# Substitutions in a nanobody against endoribonuclease YbeY

Target, endoribonuclease YbeY from Frankia alni: MAVFVANESGANDVDEVRLTALARFVLDAMKVNPLAELSVMLVEEKAMADLHVRYMGEEGPTDVLSFAQDDAFDASWSESVDDDPTTLLGDVVLCPDVARRQAEQAGHSHERELHLLCTHGILHLLGYDHAEPDEEREMWKIQNKLLASWDTAVKAAGGKRPAGGADGADGAGEPGPTAAR

Starting nanobody (both chains are numbered sequentially, with no antibody scheme): EVQLVESGGGLVQPGGSLTLSCAASGFSVRLAALAWYRQAPGKKRELVAGIYLNGRTVYMDSVKGRFTISRDNAKNSVYLQMNSLRAEDTAVYYCATQDYIDGRLQIVWGQGTLVTVSS

Structure prediction before any mutation:
Amino acid sequence: MAVFVANESGANDVDEVRLTALARFVLDAMKVNPLAELSVMLVEEKAMADLHVRYMGEEGPTDVLSFAQDDAFDASWSESVDDDPTTLLGDVVLCPDVARRQAEQAGHSHERELHLLCTHGILHLLGYDHAEPDEEREMWKIQNKLLASWDTAVKAAGGKRPAGGADGADGAGEPGPTAAR
Amino acid sequence: EVQLVESGGGLVQPGGSLTLSCAASGFSVRLAALAWYRQAPGKKRELVAGIYLNGRTVYMDSVKGRFTISRDNAKNSVYLQMNSLRAEDTAVYYCATQDYIDGRLQIVWGQGTLVTVSS
């Protein structure tokens, strides 16, 4: 599992190693192809607002956006990945400033919020959606189970990053549209 | 409005080099995925090289090791460095990105620049 984290947000209160470990844990728990690649980008609020309007048509920043590989270029590009041992899933883009404000309102840590949002973004790349109430409940249930399994794995490792291995609900889905919260 | 303007095409000998430029306006290339496509006469437009939002690059097999896509955030431009050019690289080259237009995400193309590889 290749997970690449790039912090372009200017925030210095993000544990990028633990975020990388969380993302790997989620991908492994969801039974994603172990040769898959994921990119996680941390961006400043203005950059997130620019992405939000250009890719979703919505003004203002948001907390997380997901960009599936197939959505970046036309469908002729995606044909080349059959039996490819390395496959880019896409990008999860997080805004630490928005996440920090949401964490304060929710009464949990900034890191917890980033982990929630990263997990949410990965599930969207795997084809989960919350446009309908039933889809929302299923996605929320999977998300909460993954985070609970992550918490258990962190405790077992004495507060350090755990190996993967949480039991996911379903396998990987098809790539979906870009998601906001 | 999102606009892309390609330049740098021309006539070049086999084995030669050329640098294509794509000047972007209406958005920042730092916050975008962009690609180069090409279309030879009588053929389908094909993806040549892409640069993802995070800066990761991909190439079609026939240009790997010869072509390099890059971004210059200060000039808001994307480049295609083409080395060891061959006759089969002759085509109109197009820069492309995505933008939200009329309620959906659509591909925005430049007008293209002609590359001719000939003795």

All structures and outcomes here are computed predictions, plausible but not verified by measurement.

## Q to E at position 98

Q: Claim: the variant with Q to E at position 98, in CDR3, is a better binder than the starting design. Agree or disagree?

A: Disagree; it is predicted to be about equal. The binder's Q98 rests against target A72 and hydrogen-bonds to the backbone of target D71. E98 keeps the A72 contact and loses the D71 bond, but gains a salt bridge with target R181, a backbone hydrogen bond to target R54, and both packing and a hydrogen bond with target F73. The new contacts may simply offset what is lost. The starting design remains the current lead.

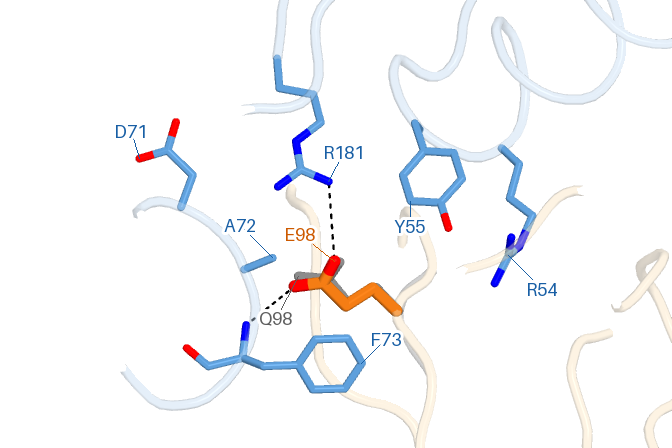
Q to E at position 98, with the old side chain in gray, the new one in orange, and target residues including R54, D71, A72, F73 and R181 in blue. Each close-up shows one of several predicted models, with close polar atoms joined by dashes; the discussion ignores those that don't recur across predictions.

## V to Y at position 58

Q: Would the variant with V to Y at position 58, in CDR2, be preferred over the current lead for engaging the target?

A: No, the current lead is predicted to bind better. V58 lies against target W77, and the larger tyrosine reaches target D83 and L88 as well. Elsewhere, however, binder L31 loses its contacts with target L51 and R54, and binder Y52 parts from target A72. Making room for the ring may shift the nanobody at the expense of more useful contacts.

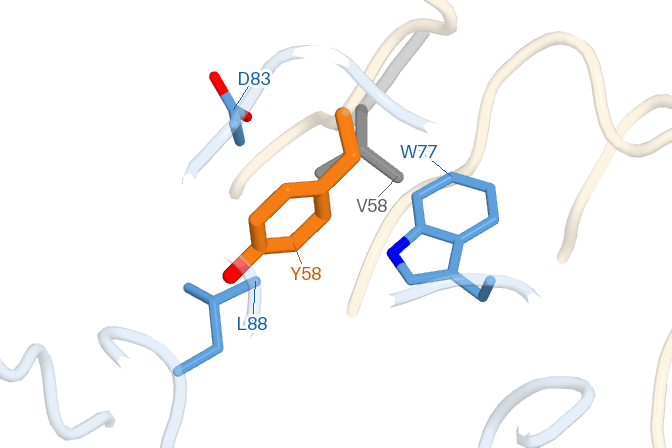
V to Y at position 58, shown with target W77, D83 and L88.

## L to V at position 31

Q: Does L to V at position 31, in CDR1, make this nanobody a better binder?

A: No, it is predicted to make a far worse one. L31 nestles against A47, D50 and L51 on a target helix, with a backbone hydrogen bond to target R54. Valine keeps that bond and the L51 contact but no longer reaches A47 or D50. Binder Y52 and L53 also lose some packing. Since leucine and valine are both hydrophobic, reach and shape probably make the difference.

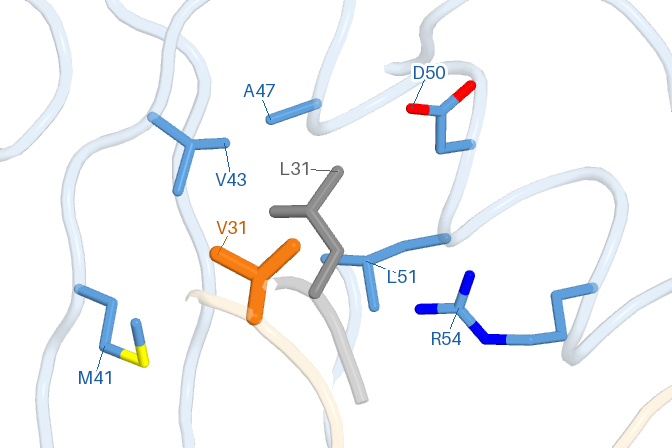
L to V at position 31, near target A47, D50, L51 and R54.

## Q to V at position 98

Q: Claim: the variant with Q to V at position 98, in CDR3, is a better binder than the current lead. Agree or disagree?

A: Disagree; it is expected to bind worse. Valine still touches target A72, but its nonpolar side chain cannot reproduce glutamine's hydrogen bond to the backbone of target D71. Glutamate also gives up that bond, yet forms other polar contacts and holds level. This suggests that the position benefits from a side chain able to hydrogen-bond, whatever the exact partner.

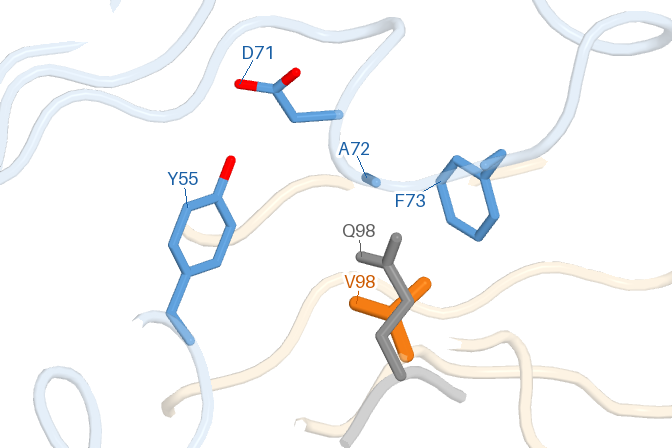
Q to V at position 98, beside target Y55, D71, A72 and F73.

## R to S at position 30

Q: Would the variant with R to S at position 30, in CDR1, be preferred over the current lead for engaging the target?

A: Yes, it is predicted to bind slightly better. R30 forms a salt bridge with target E8, whereas serine makes no lasting contact with the target, so the contacts do not explain the gain. One possibility is that the bridge fails to repay the cost of immobilizing a long, flexible side chain and stripping it of water. This variant becomes the current lead, and S30 is carried forward.

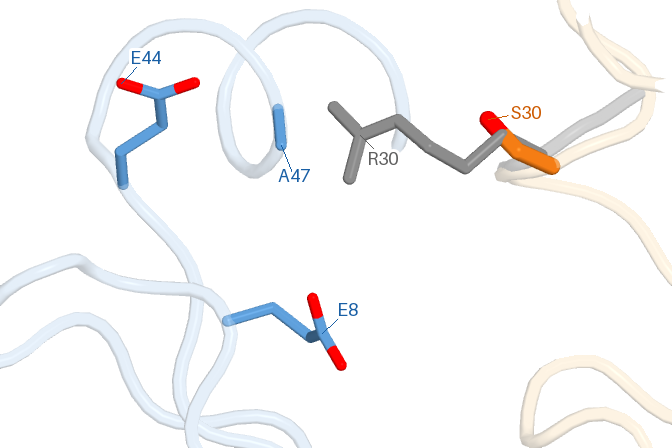
R to S at position 30, shown with target E8, E44 and A47.

## Y to R at position 52

Q: Does Y to R at position 52, in CDR2, make the current lead a better binder?

A: No, its predicted binding is little different. Y52 sits among target Q69, A72, F73 and L88 and hydrogen-bonds to Q69. Arginine keeps the hydrogen bond and exchanges that packing for contact with target W77 and a salt bridge with target D91. Its long stem and charged tip appear to compensate for the missing ring. The current lead keeps Y52.

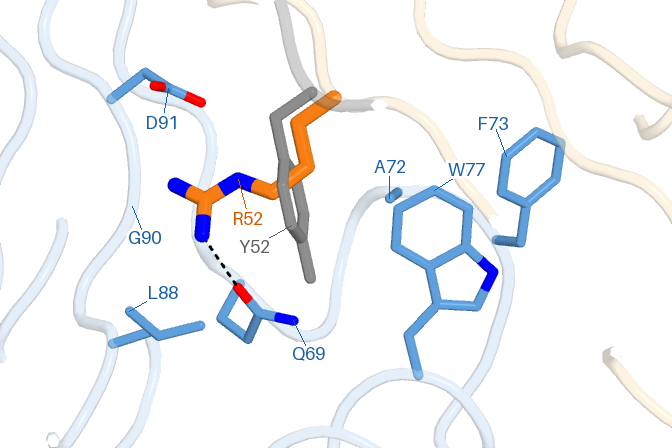
Y to R at position 52, among target Q69, A72, F73, W77, L88 and D91.

## I to S at position 51

Q: Claim: the variant with I to S at position 51, in CDR2, is a better binder than the current lead. Agree or disagree?

A: Disagree; the two are modelled as about equal. Isoleucine and serine both only graze target F73. Going from a bulky hydrophobic side chain to a small polar one probably matters little because neither contributes much to the interface. I51 stays.

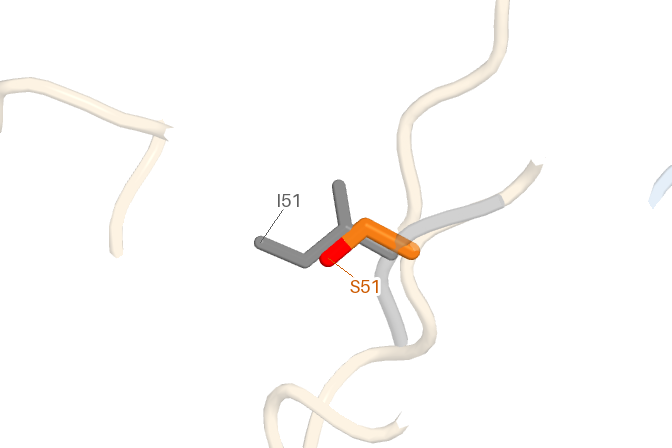
I to S at position 51, with no target residue near enough to be drawn.

## D to W at position 99

Q: Would the variant with D to W at position 99, in CDR3, be preferred over the current lead for engaging the target?

A: No, the current lead is expected to bind better. The negative charge of D99 pairs with target R54 in a salt bridge. Tryptophan lies against the same arginine but cannot balance its charge. Framework contacts also rearrange, with binder Y37 and R45 meeting target W77 in place of binder L47. The lost charge pair is a likely cause, although the added bulk may contribute.

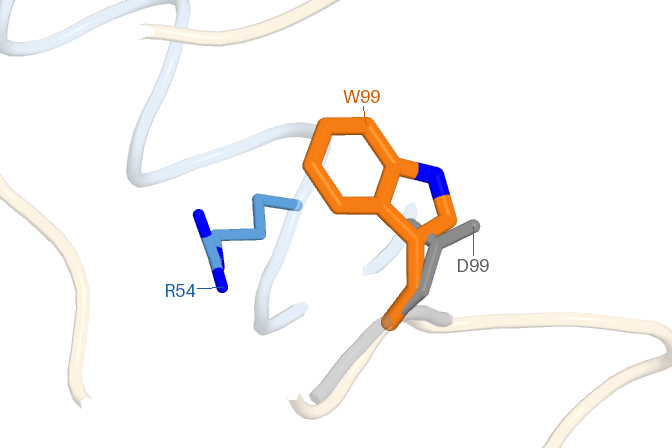
D to W at position 99, next to target R54.

## R to A at position 56

Q: Does R to A at position 56, in CDR2, make the current lead a better binder?

A: No, its computed binding is about the same. R56 makes a salt bridge with target E37, while alanine has only a faint contact with target L88. Nearby, binder N54 shifts its packing from target S39 to D91. Either the salt bridge is worth little or such adjustments make up for it. The substitution is not kept.

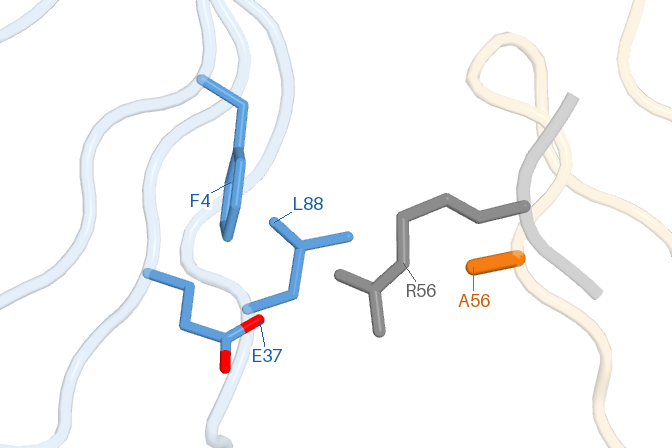
R to A at position 56, shown with target F4, E37 and L88.

## Q to A at position 98

Q: Claim: the variant with Q to A at position 98, in CDR3, is a better binder than the current lead. Agree or disagree?

A: Disagree; it is predicted to bind worse. Like valine, alanine stays in touch with target A72 but drops the hydrogen bond to the backbone of target D71. New packing by binder Y100, L105 and I107 does not make up the difference. With glutamate tolerated and both small nonpolar residues disfavored, position 98 seems to need length, polarity or both.

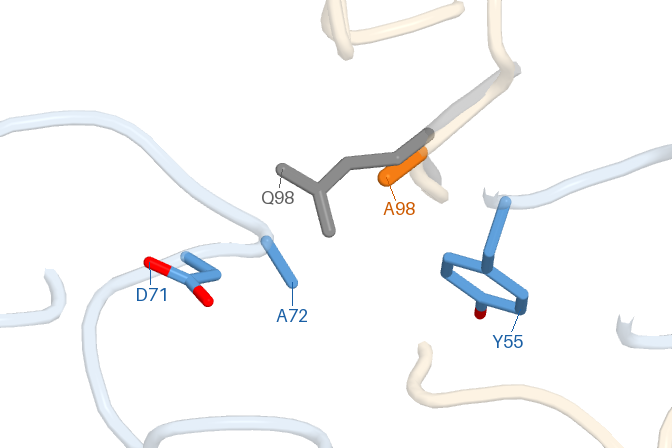
Q to A at position 98, beside target Y55, D71 and A72.

## A to I at position 32

Q: Would the variant with A to I at position 32, in CDR1, be preferred over the current lead for engaging the target?

A: No, the current lead is predicted to bind far better. A32 only brushes target Y55. With isoleucine, the nanobody cannot be placed reliably on the target, so there are no new contacts to explain the result. A larger, branched side chain may crowd the interface or distort CDR1, but that is conjecture.

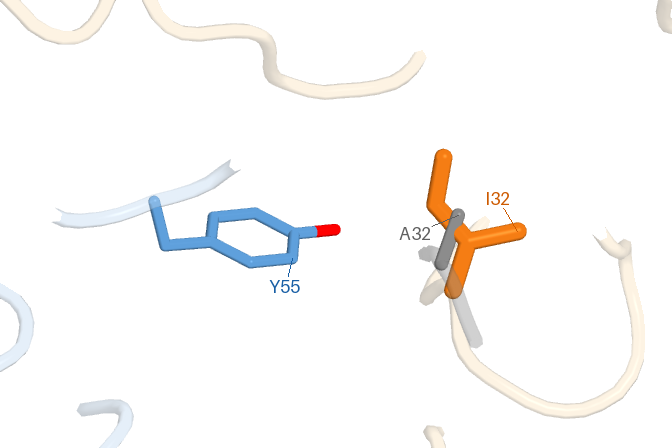
A to I at position 32, shown with target Y55.

## R to H at position 56

Q: Does R to H at position 56, in CDR2, make the current lead a better binder?

A: Yes, it is predicted to make a slightly better one. Histidine gives up the salt bridge with target E37 and settles against target L88, while binder A96 gains contact with target F73. The alanine variant already suggests that the bridge is dispensable. A compact ring may add packing against L88 that alanine is too small to supply. The current lead now carries S30 and H56.

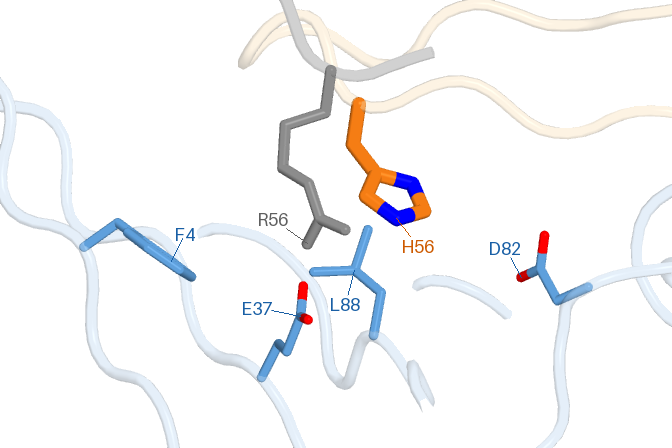
R to H at position 56, near target F4, E37, D82 and L88.

## N to G at position 54

Q: Claim: the variant with N to G at position 54, in CDR2, is a better binder than the current lead. Agree or disagree?

A: Agree, it is predicted to bind better. Binder N54 touches and hydrogen-bonds to target S39 and D91, whereas glycine makes only a backbone hydrogen bond to D91. Its neighbors gain contacts, binder Y52 with target A72 and F73 and binder L53 with target D91, although binder A35 and Y37 lose some. Glycine's small size and backbone freedom may let the loop seat more closely. G54 joins S30 and H56 in the current lead.

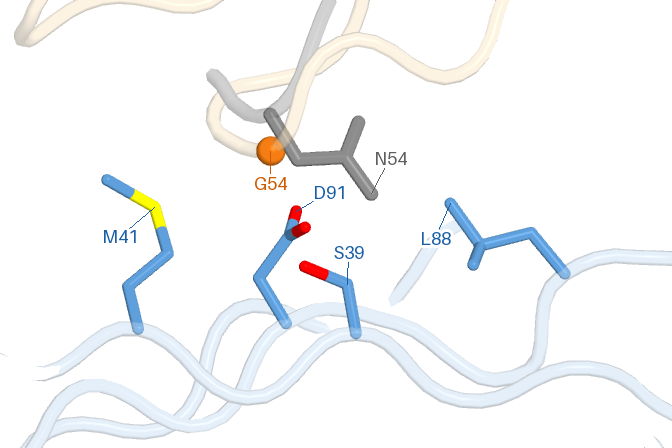
N to G at position 54, shown with target S39, M41, L88 and D91.

## L to M at position 53

Q: Would the variant with L to M at position 53, in CDR2, be preferred over the current lead for engaging the target?

A: No, the current lead is expected to bind slightly better. L53 fits against target M41, L51, F67 and D91. Methionine retains L51 and F67 and reaches target Y55, but leaves M41 and D91. Binder A33 also loses its backbone hydrogen bond to Y55. Branched leucine may fill this largely hydrophobic patch a little better than flexible methionine, and L53 stays.

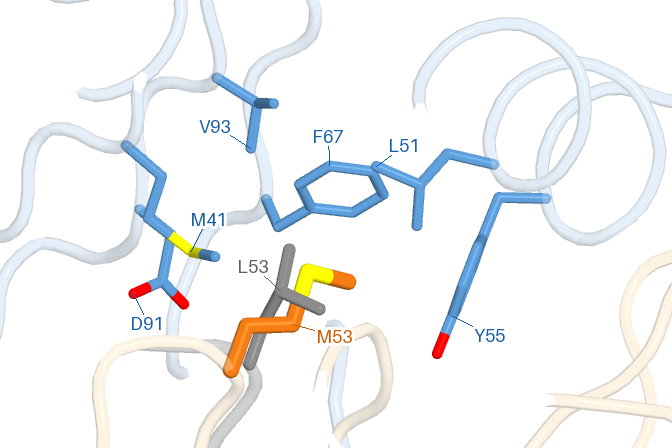
L to M at position 53, among target M41, L51, Y55, F67 and D91.

## L to I at position 34

Q: Does L to I at position 34, in CDR1, make the current lead a better binder?

A: No, its predicted binding is essentially unchanged. Both side chains make only marginal contact with target F73. Elsewhere, binder Y37 and D99 gain contacts while binder L53 loses touch with target L51, with no apparent net effect. The swap is probably too conservative and too peripheral to matter, and L34 stays.

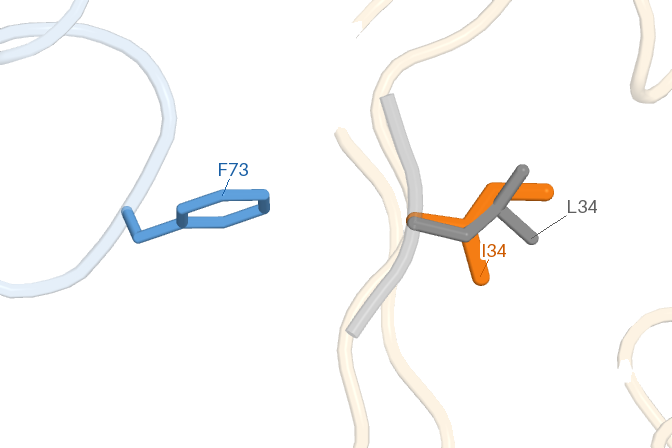
L to I at position 34, near target F73.

## The resulting design

The best design combines R to S at position 30, N to G at position 54 and R to H at position 56. It is predicted to bind far better than the starting nanobody, and its interface is modelled with confidence.

Final sequence: EVQLVESGGGLVQPGGSLTLSCAASGFSVSLAALAWYRQAPGKKRELVAGIYLGGHTVYMDSVKGRFTISRDNAKNSVYLQMNSLRAEDTAVYYCATQDYIDGRLQIVWGQGTLVTVSS

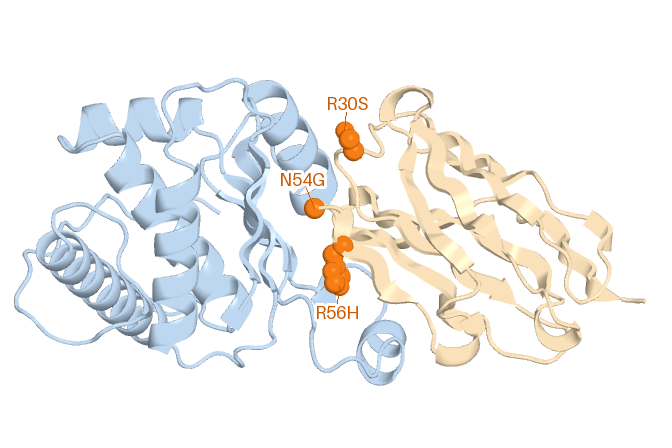
The whole final complex, with the target in pale blue, the binder in pale orange and the side chains that differ from the start as orange spheres.

## What this target wants from a binder

The predictions favor well-fitted hydrophobic side chains at binder positions 31 and 53. L31 covers target A47 and L51, and L53 meets target M41, L51 and F67. Binder Y52 lies against target Q69, A72, F73 and L88, although arginine does about as well through other contacts. Binder L47 and V58 flank target W77.

In CDR3, the predictions favor an acidic residue at position 99 to pair with target R54, and a longer polar residue, Q or E, at position 98. The reason for the latter is uncertain, since Q98 in the final design shows only a backbone hydrogen bond to R54. Binder F27, A33, Y100 and L105 also engage the target stretch from R54 to G57, but no variant tests them.

Some polar contacts appear expendable, as the predictions favor glycine at binder position 54 and, more mildly, serine at 30 and histidine at 56 over salt-bridging arginines. The substitutions tried at positions 34 and 51 make little difference. The predictions argue against tyrosine at 58, tryptophan at 99, small nonpolar residues at 98 and, slightly, methionine at 53. They weigh most heavily against shortening L31 to valine or enlarging A32 to isoleucine.